Mutating a minibinder against a phage RuvC-like resolvase

The target is a RuvC-like resolvase from an unclassified Caudoviricetes phage, possibly a single domain of it: MNLCQCKCRYLLAIDPGLATGLSMIDLINPDDPVVLWSKELSVEEFWEVSEHYISRNDIHVVIERFIITPETGKLTEAPWSLELIGHVKFLCWKYARVVDLQAPSQKDFASNEKLRAVNFWHVGGEGHANDSLRHAMIWIVEHNRKWTRKLLV

The starting minibinder has 63 residues: DSSSSFYFTKKGLKRILKNPKNRKAILDYLGLDEKEINSNIEKIQEEMGALKKKSLIEILKNQ

The site centres on the target's strand residues Val34 to Leu41, where hydrophobic Leu36 and Trp37 lie close to charged Lys39 and Glu40. A neighbouring target helix presents Glu45, Glu48, Val49, His52 and Tyr53, and loops add Ala19, Asp32, Ser42, Asn119 and Trp121 to Val123.

All structures and binding effects here are computed, and none has been measured. Each mutant is made from the best design so far, the incumbent, and compared with it. Mutations are always in the binder.

1. The first mutation is lysine 53 to glutamine, in the binder's fourth helix. The starting design cannot be placed reliably on the target, so the lysine has no assignable contacts. The change is predicted to improve binding greatly, and this mutant becomes the incumbent. Gln53 lies against target Trp37, Lys39, Val49 and Tyr53, and hydrogen bonds to that tyrosine. A neutral amide probably suits this largely hydrophobic patch better than a positive charge beside target Lys39.

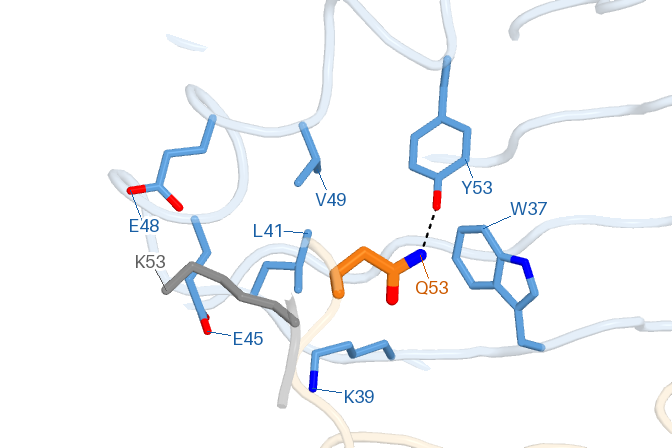
Lysine 53 to glutamine, with the old side chain gray, the new one orange, and target residues including Trp37, Lys39, Val49 and Tyr53 blue. In every panel, a dashed line is a polar contact in that particular model; only those that persist from model to model count as bonds in the text.

2. This mutant combines serine 5 to aspartate, in the N-terminal loop, with arginine 15 to valine, in the first helix. Ser5 shares a backbone hydrogen bond with target Glu40, while Arg15 forms a salt bridge with target Asp26 and touches Val34 and Leu36. Together the mutations are predicted to improve binding, and both are kept. Asp5 only grazes target Ser38 and Lys39, and Val15 rests on target Leu36. Binder Ser4 gains hydrogen bonds to target Lys39 and Glu40, and binder Leu56 meets target Trp37. These gains may outweigh the lost bonds, though neither mutation can be credited alone.

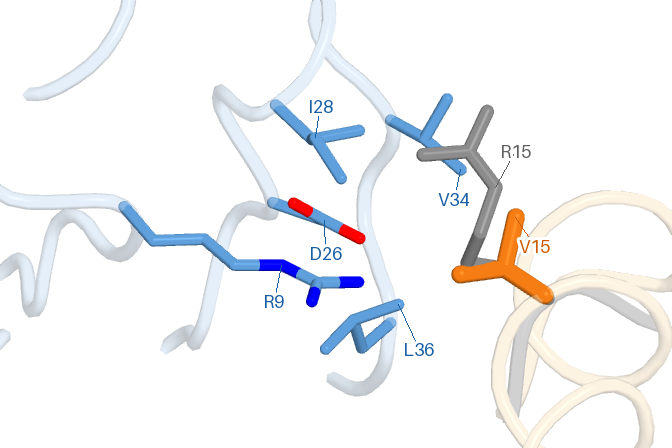
Arginine 15 to valine, with target Asp26, Val34 and Leu36.

3. Serine 2 to valine alters a loop residue that touches target Ala19 and Ser42. It is predicted to impair binding severely, so the incumbent stays. The mutant has no dependable placement from which to read contacts. A branched, nonpolar side chain may be a poor fit at this end of the chain.

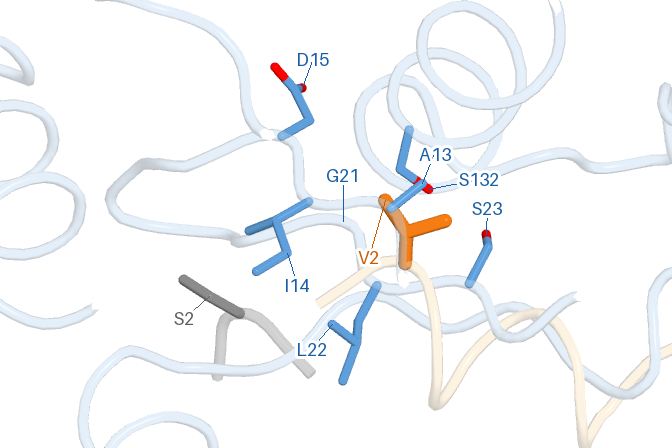
Serine 2 to valine, laid onto the earlier design's pose, with target residues including Asp15, Gly21 and Leu22.

4. In the fourth helix, leucine 56 to tryptophan enlarges a residue that leans on target Trp37. The mutation is predicted to impair binding and is dropped. Trp56 reaches both Trp37 and Tyr53 of the target, but binder Gln53 trades its hydrogen bond to target Tyr53 for one to Glu48, and binder Ser4 loses a bond to the backbone of target Glu40. The bulky ring seems to gain its contact by displacing useful ones.

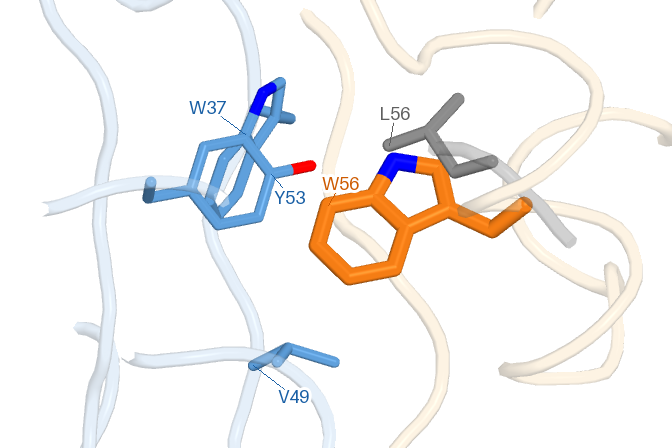
Leucine 56 to tryptophan, with target Trp37, Val49 and Tyr53.

5. Lysine 61 to histidine changes a residue in the C-terminal loop that has no lasting contact with the target. This is predicted to impair binding, and Lys61 remains. His61 finds no steady partner either. Far along the chain, binder Ser4 loses hydrogen bonds to target Lys39 and Glu40, while binder Leu51 gains a backbone bond to that lysine. The local contacts do not explain the result.

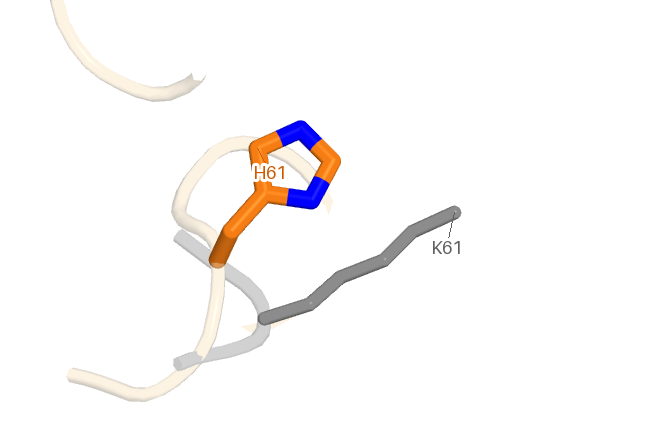
Lysine 61 to histidine, with no target residue near enough to draw.

6. Two loop mutations come together, phenylalanine 6 to glutamine and leucine 51 to aspartate. Phe6 lies against target Trp37 and Lys39, whereas Leu51 just brushes that lysine. The pair is predicted to impair binding sharply and is discarded. Gln6 still touches target Lys39 but leaves Trp37, Asp51 has no stable contact, and binder Ser4 loses hydrogen bonds to target Lys39 and Glu40. Lost aromatic packing is a plausible cause, but the new charge could also contribute.

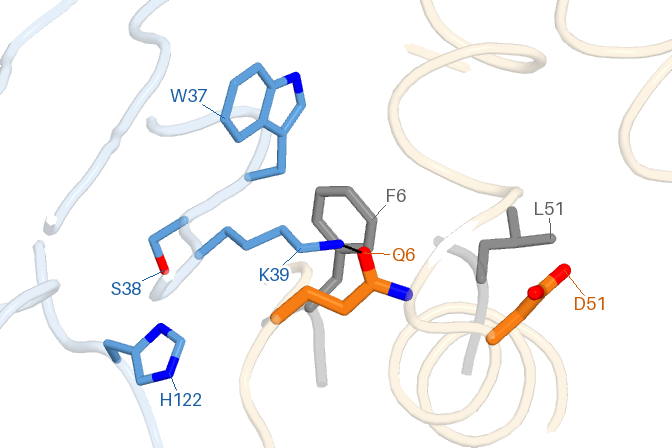
Phenylalanine 6 to glutamine and leucine 51 to aspartate, with target Trp37, Ser38, Lys39 and His122.

7. Glutamine 53 to alanine shortens a side chain that now contacts target Trp37, Lys39, Leu41, Val49 and Tyr53, with a hydrogen bond to the last. The mutation is predicted to improve binding by a large margin, giving a new incumbent. Ala53 makes only light contact with target Lys39 and Val49. Elsewhere, binder Ser3 gains a hydrogen bond to the backbone of target Glu40, and binder Gln63 reaches target Leu36. The progression from lysine through glutamine to alanine suggests that a small, nonpolar, helix-favoring residue lets the surrounding interface settle better.

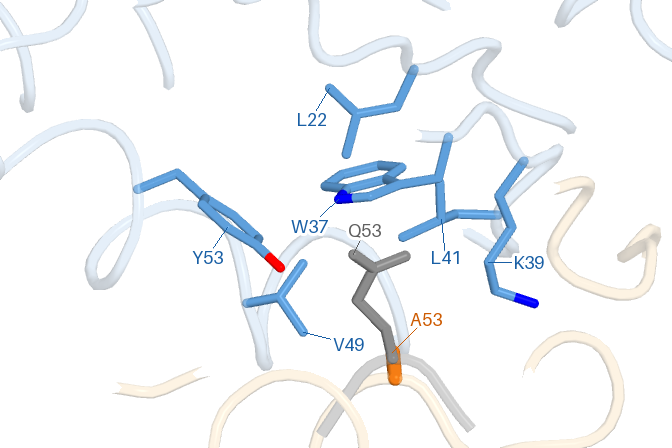
Glutamine 53 to alanine, with target Trp37, Lys39, Leu41, Val49 and Tyr53.

8. The first helix receives lysine 11 to histidine and valine 15 to phenylalanine. Lys11 forms a salt bridge with target Asp32 and touches Val34, and Val15 sits on target Leu36. This combination is predicted to impair binding, so neither is kept. His11 retains target Val34 without the salt bridge, while Phe15 spreads over target Asp26, Ile28, Val34 and Leu36. Binder Thr9 loses its hydrogen bond to target Val35, as does binder Gln63 to target Tyr10. The large ring may push the helix out of position, although this mutant cannot separate the two changes.

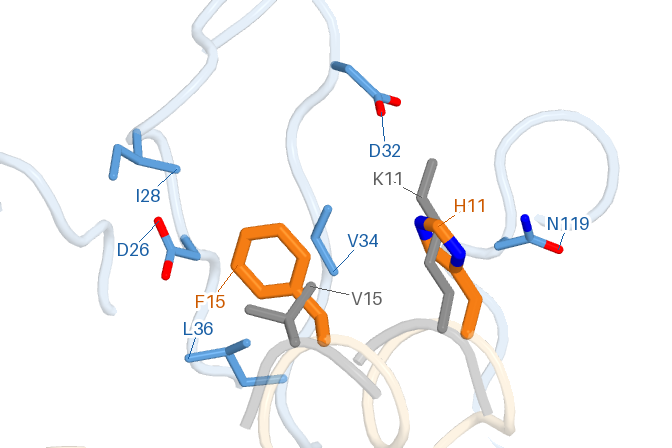
Lysine 11 to histidine and valine 15 to phenylalanine, with target Asp26, Ile28, Asp32, Val34 and Leu36.

9. Serine 2 to aspartate adds a negative charge where the serine now touches target Ala19 and pairs its backbone with that of target Ser42. Predicted binding is about the same, and the incumbent stands. Asp2 keeps the backbone bond and contacts target Leu18, Ala19 and Ser42. The main chain probably supplies the useful interaction here.

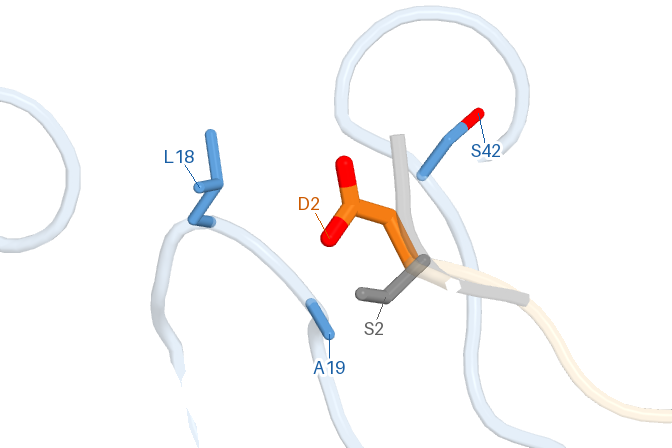
Serine 2 to aspartate, with target Leu18, Ala19 and Ser42.

10. Isoleucine 16 to glycine removes a first-helix side chain that rests on target Leu36. It is predicted to impair binding greatly and is not carried forward. Gly16 scarcely reaches that leucine, and binder Thr9, Lys54 and Leu56 lose contact with target Asn119, Glu48 and Trp37, respectively. Glycine likely costs both hydrophobic packing and helix stability, which could account for such scattered losses.

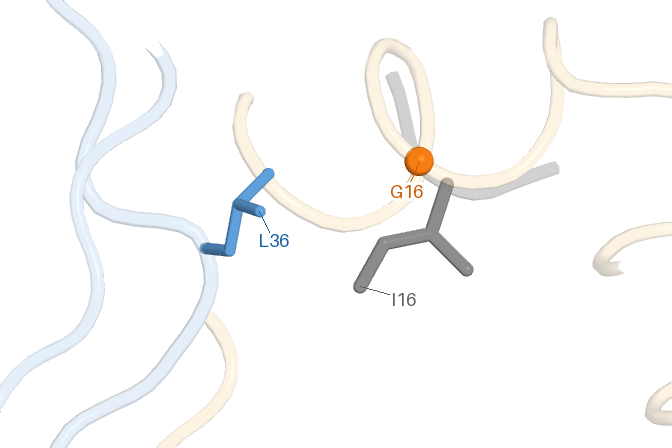
Isoleucine 16 to glycine, with target Leu36.

11. Serine 2 to lysine puts a positive charge on the residue that meets target Ala19 and the backbone of Ser42. The prediction is essentially unchanged binding, and serine stays. Lys2 preserves the backbone bond and touches target Leu18 and Ala19. Since either charge is tolerated, valine's effect may reflect its branching or lack of polarity, though it was tested in an earlier incumbent.

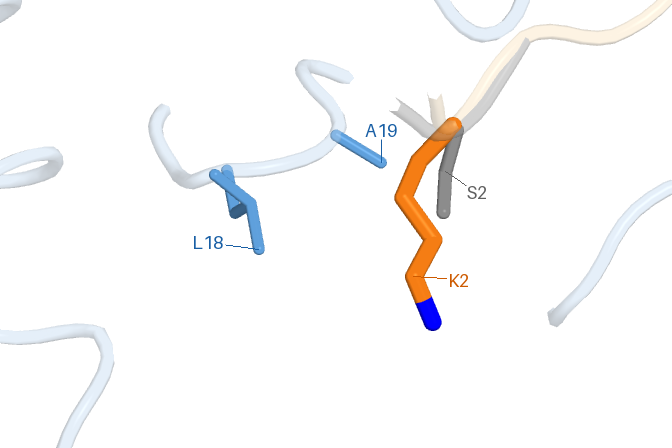
Serine 2 to lysine, with target Leu18 and Ala19.

12. Phenylalanine 6 to aspartate replaces the ring lying against target Trp37 and Lys39, with no accompanying mutation. The change is predicted to impair binding strongly, and Phe6 is retained. Asp6 forms a salt bridge with target Lys39 and a hydrogen bond to the backbone of Glu40, but no longer touches Trp37. The binder shifts, and its Ser3 loses hydrogen bonds to target Lys39 and Glu40. As the mutant carrying Gln6 also suggests, polar contacts seem unable to replace a ring against the target's tryptophan.

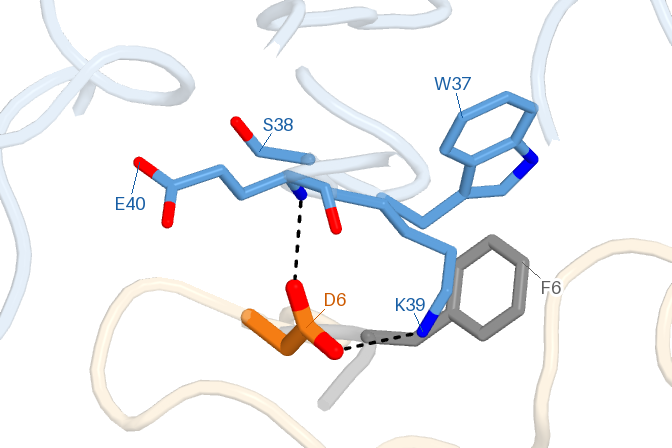
Phenylalanine 6 to aspartate, with target Trp37, Ser38, Lys39 and Glu40.

13. Serine 3 to leucine changes a loop residue that hydrogen bonds to target Lys39, Glu45 and the backbone of Glu40. Leucine is predicted to impair binding severely, leaving the incumbent in place. No reliable bound arrangement emerges. The likely reason is that leucine has no hydroxyl to offer and brings hydrophobic bulk into a polar spot.

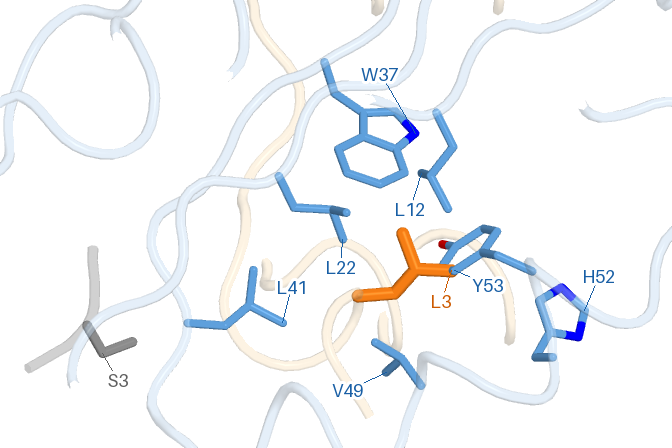
Serine 3 to leucine, laid onto the earlier design's pose, with target residues including Trp37, Leu41, Val49 and Tyr53.

14. Lysine 11 to valine removes the first-helix charge that pairs with target Asp32, at a position that also touches target Val34. Binding is predicted to stay much as it is, and the mutation is not adopted. Val11 keeps the contact with target Val34 but has no salt bridge. That bridge apparently adds little, as is common for ion pairs open to water.

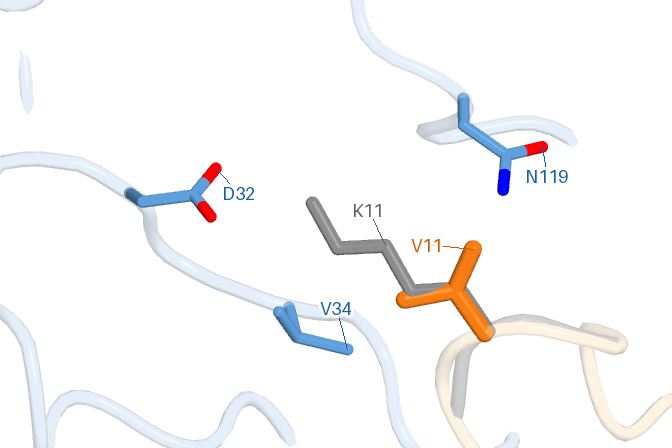
Lysine 11 to valine, with target Asp32, Val34 and Asn119.

15. Lysine 11 to alanine cuts the same partner of target Asp32 and Val34 back to a methyl group. This makes little difference to predicted binding, so the incumbent continues. Ala11 only skims target Val34 and Asn119, while binder Thr9 and Gln63 lose contact with target Asn119 and Leu36, respectively. Position 11 appears permissive, which makes Phe15 the likelier, though unproven, cause of the result in mutant 8.

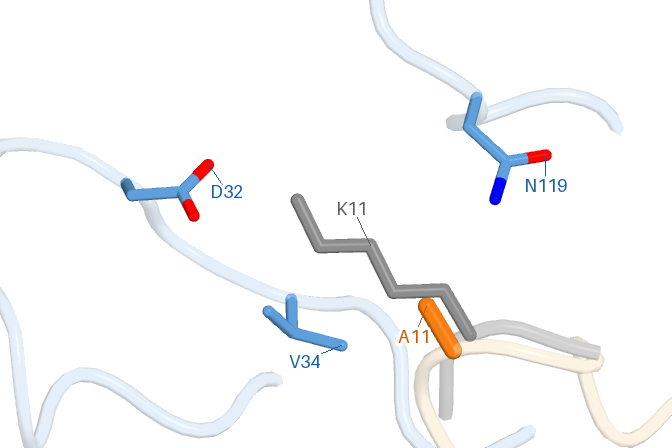
Lysine 11 to alanine, with target Asp32, Val34 and Asn119.

16. Glycine 12 to asparagine adds a side chain where the first helix lightly touches target Val34, Val35 and Leu36. The addition is predicted to impair binding greatly and is rejected. The binder can no longer be positioned with confidence. Glycine probably allows the helix to approach the target strand more closely than asparagine can.

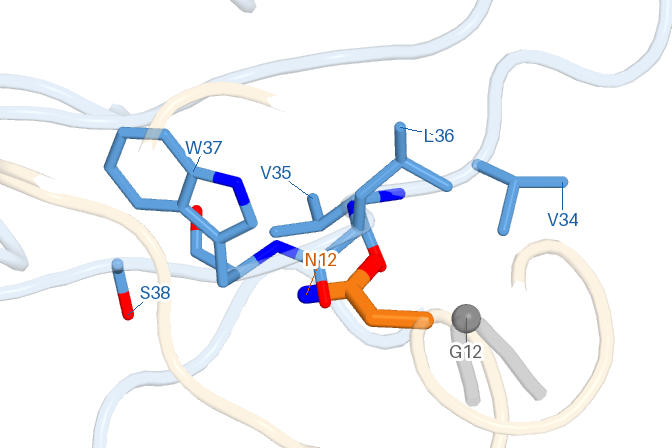
Glycine 12 to asparagine, laid onto the earlier design's pose, with target Val34 through Ser38.

17. Isoleucine 57 to glycine removes a fourth-helix side chain nestled against target Val49, His52 and Tyr53. This mutation is predicted to impair binding heavily, and Ile57 stays. Gly57 has only faint contact with target His52 and Tyr53, and binder Ser2, Ser4 and Tyr7 lose packing against target Ala19, Glu40 and Val123, respectively. The isoleucine likely anchors the binder to the target helix, and glycine may also loosen the binder's own helix.

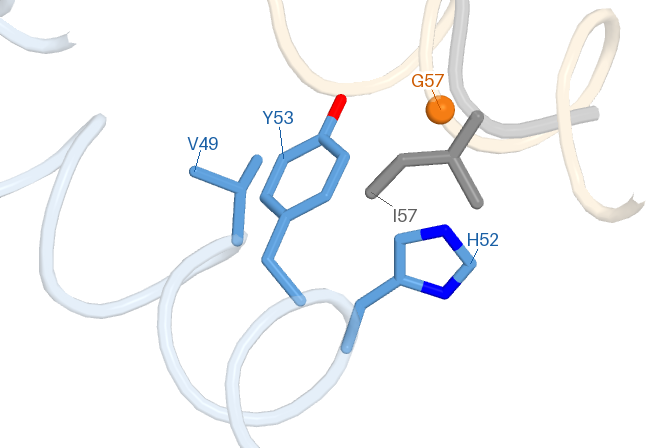
Isoleucine 57 to glycine, with target Val49, His52 and Tyr53.

The best design overall is mutant 7, which differs from the start by serine 5 to aspartate, arginine 15 to valine and lysine 53 to alanine. It has a confidently modelled interface and is predicted to bind far better than the starting design.

Its sequence is: DSSSDFYFTKKGLKVILKNPKNRKAILDYLGLDEKEINSNIEKIQEEMGALKAKSLIEILKNQ

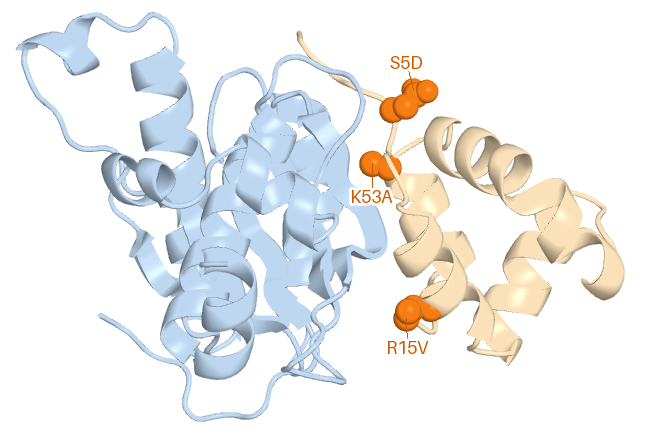
The whole final complex, with the target pale blue, the binder pale orange and the side chains that differ from the start as orange spheres.

Against this target, the predictions favor a binder whose N-terminal loop hydrogen bonds along the target stretch from Val35 to Ser42. Binder Ser2, Ser4 and Tyr7 pair backbone to backbone with target Ser42, Glu40 and Ser38, respectively, and binder Thr9 bonds to the backbone of target Val35. Within that loop, position 3 appears to need a small hydrogen-bonding side chain, and position 6 an aromatic ring against target Trp37.

In the binder's helices, the predictions favor aliphatic side chains at position 16 on target Leu36, at 56 on target Trp37, and at 57 on target Val49, His52 and Tyr53. Small residues do best at two other positions, glycine at 12 and alanine at 53. Binder Asp5 and Val15 are supported only as a pair. Position 2 accepts either charge, and position 11 can do without its salt bridge.

The predictions disfavor valine at binder position 2, leucine at 3, polar replacements at 6, extra bulk at 12, 53, 56 and possibly 15, glycine at 16 or 57, and, for unclear reasons, histidine at 61. Added contacts at one residue are a poor guide to predicted binding when they come at the expense of the hydrogen bonds along the target strand.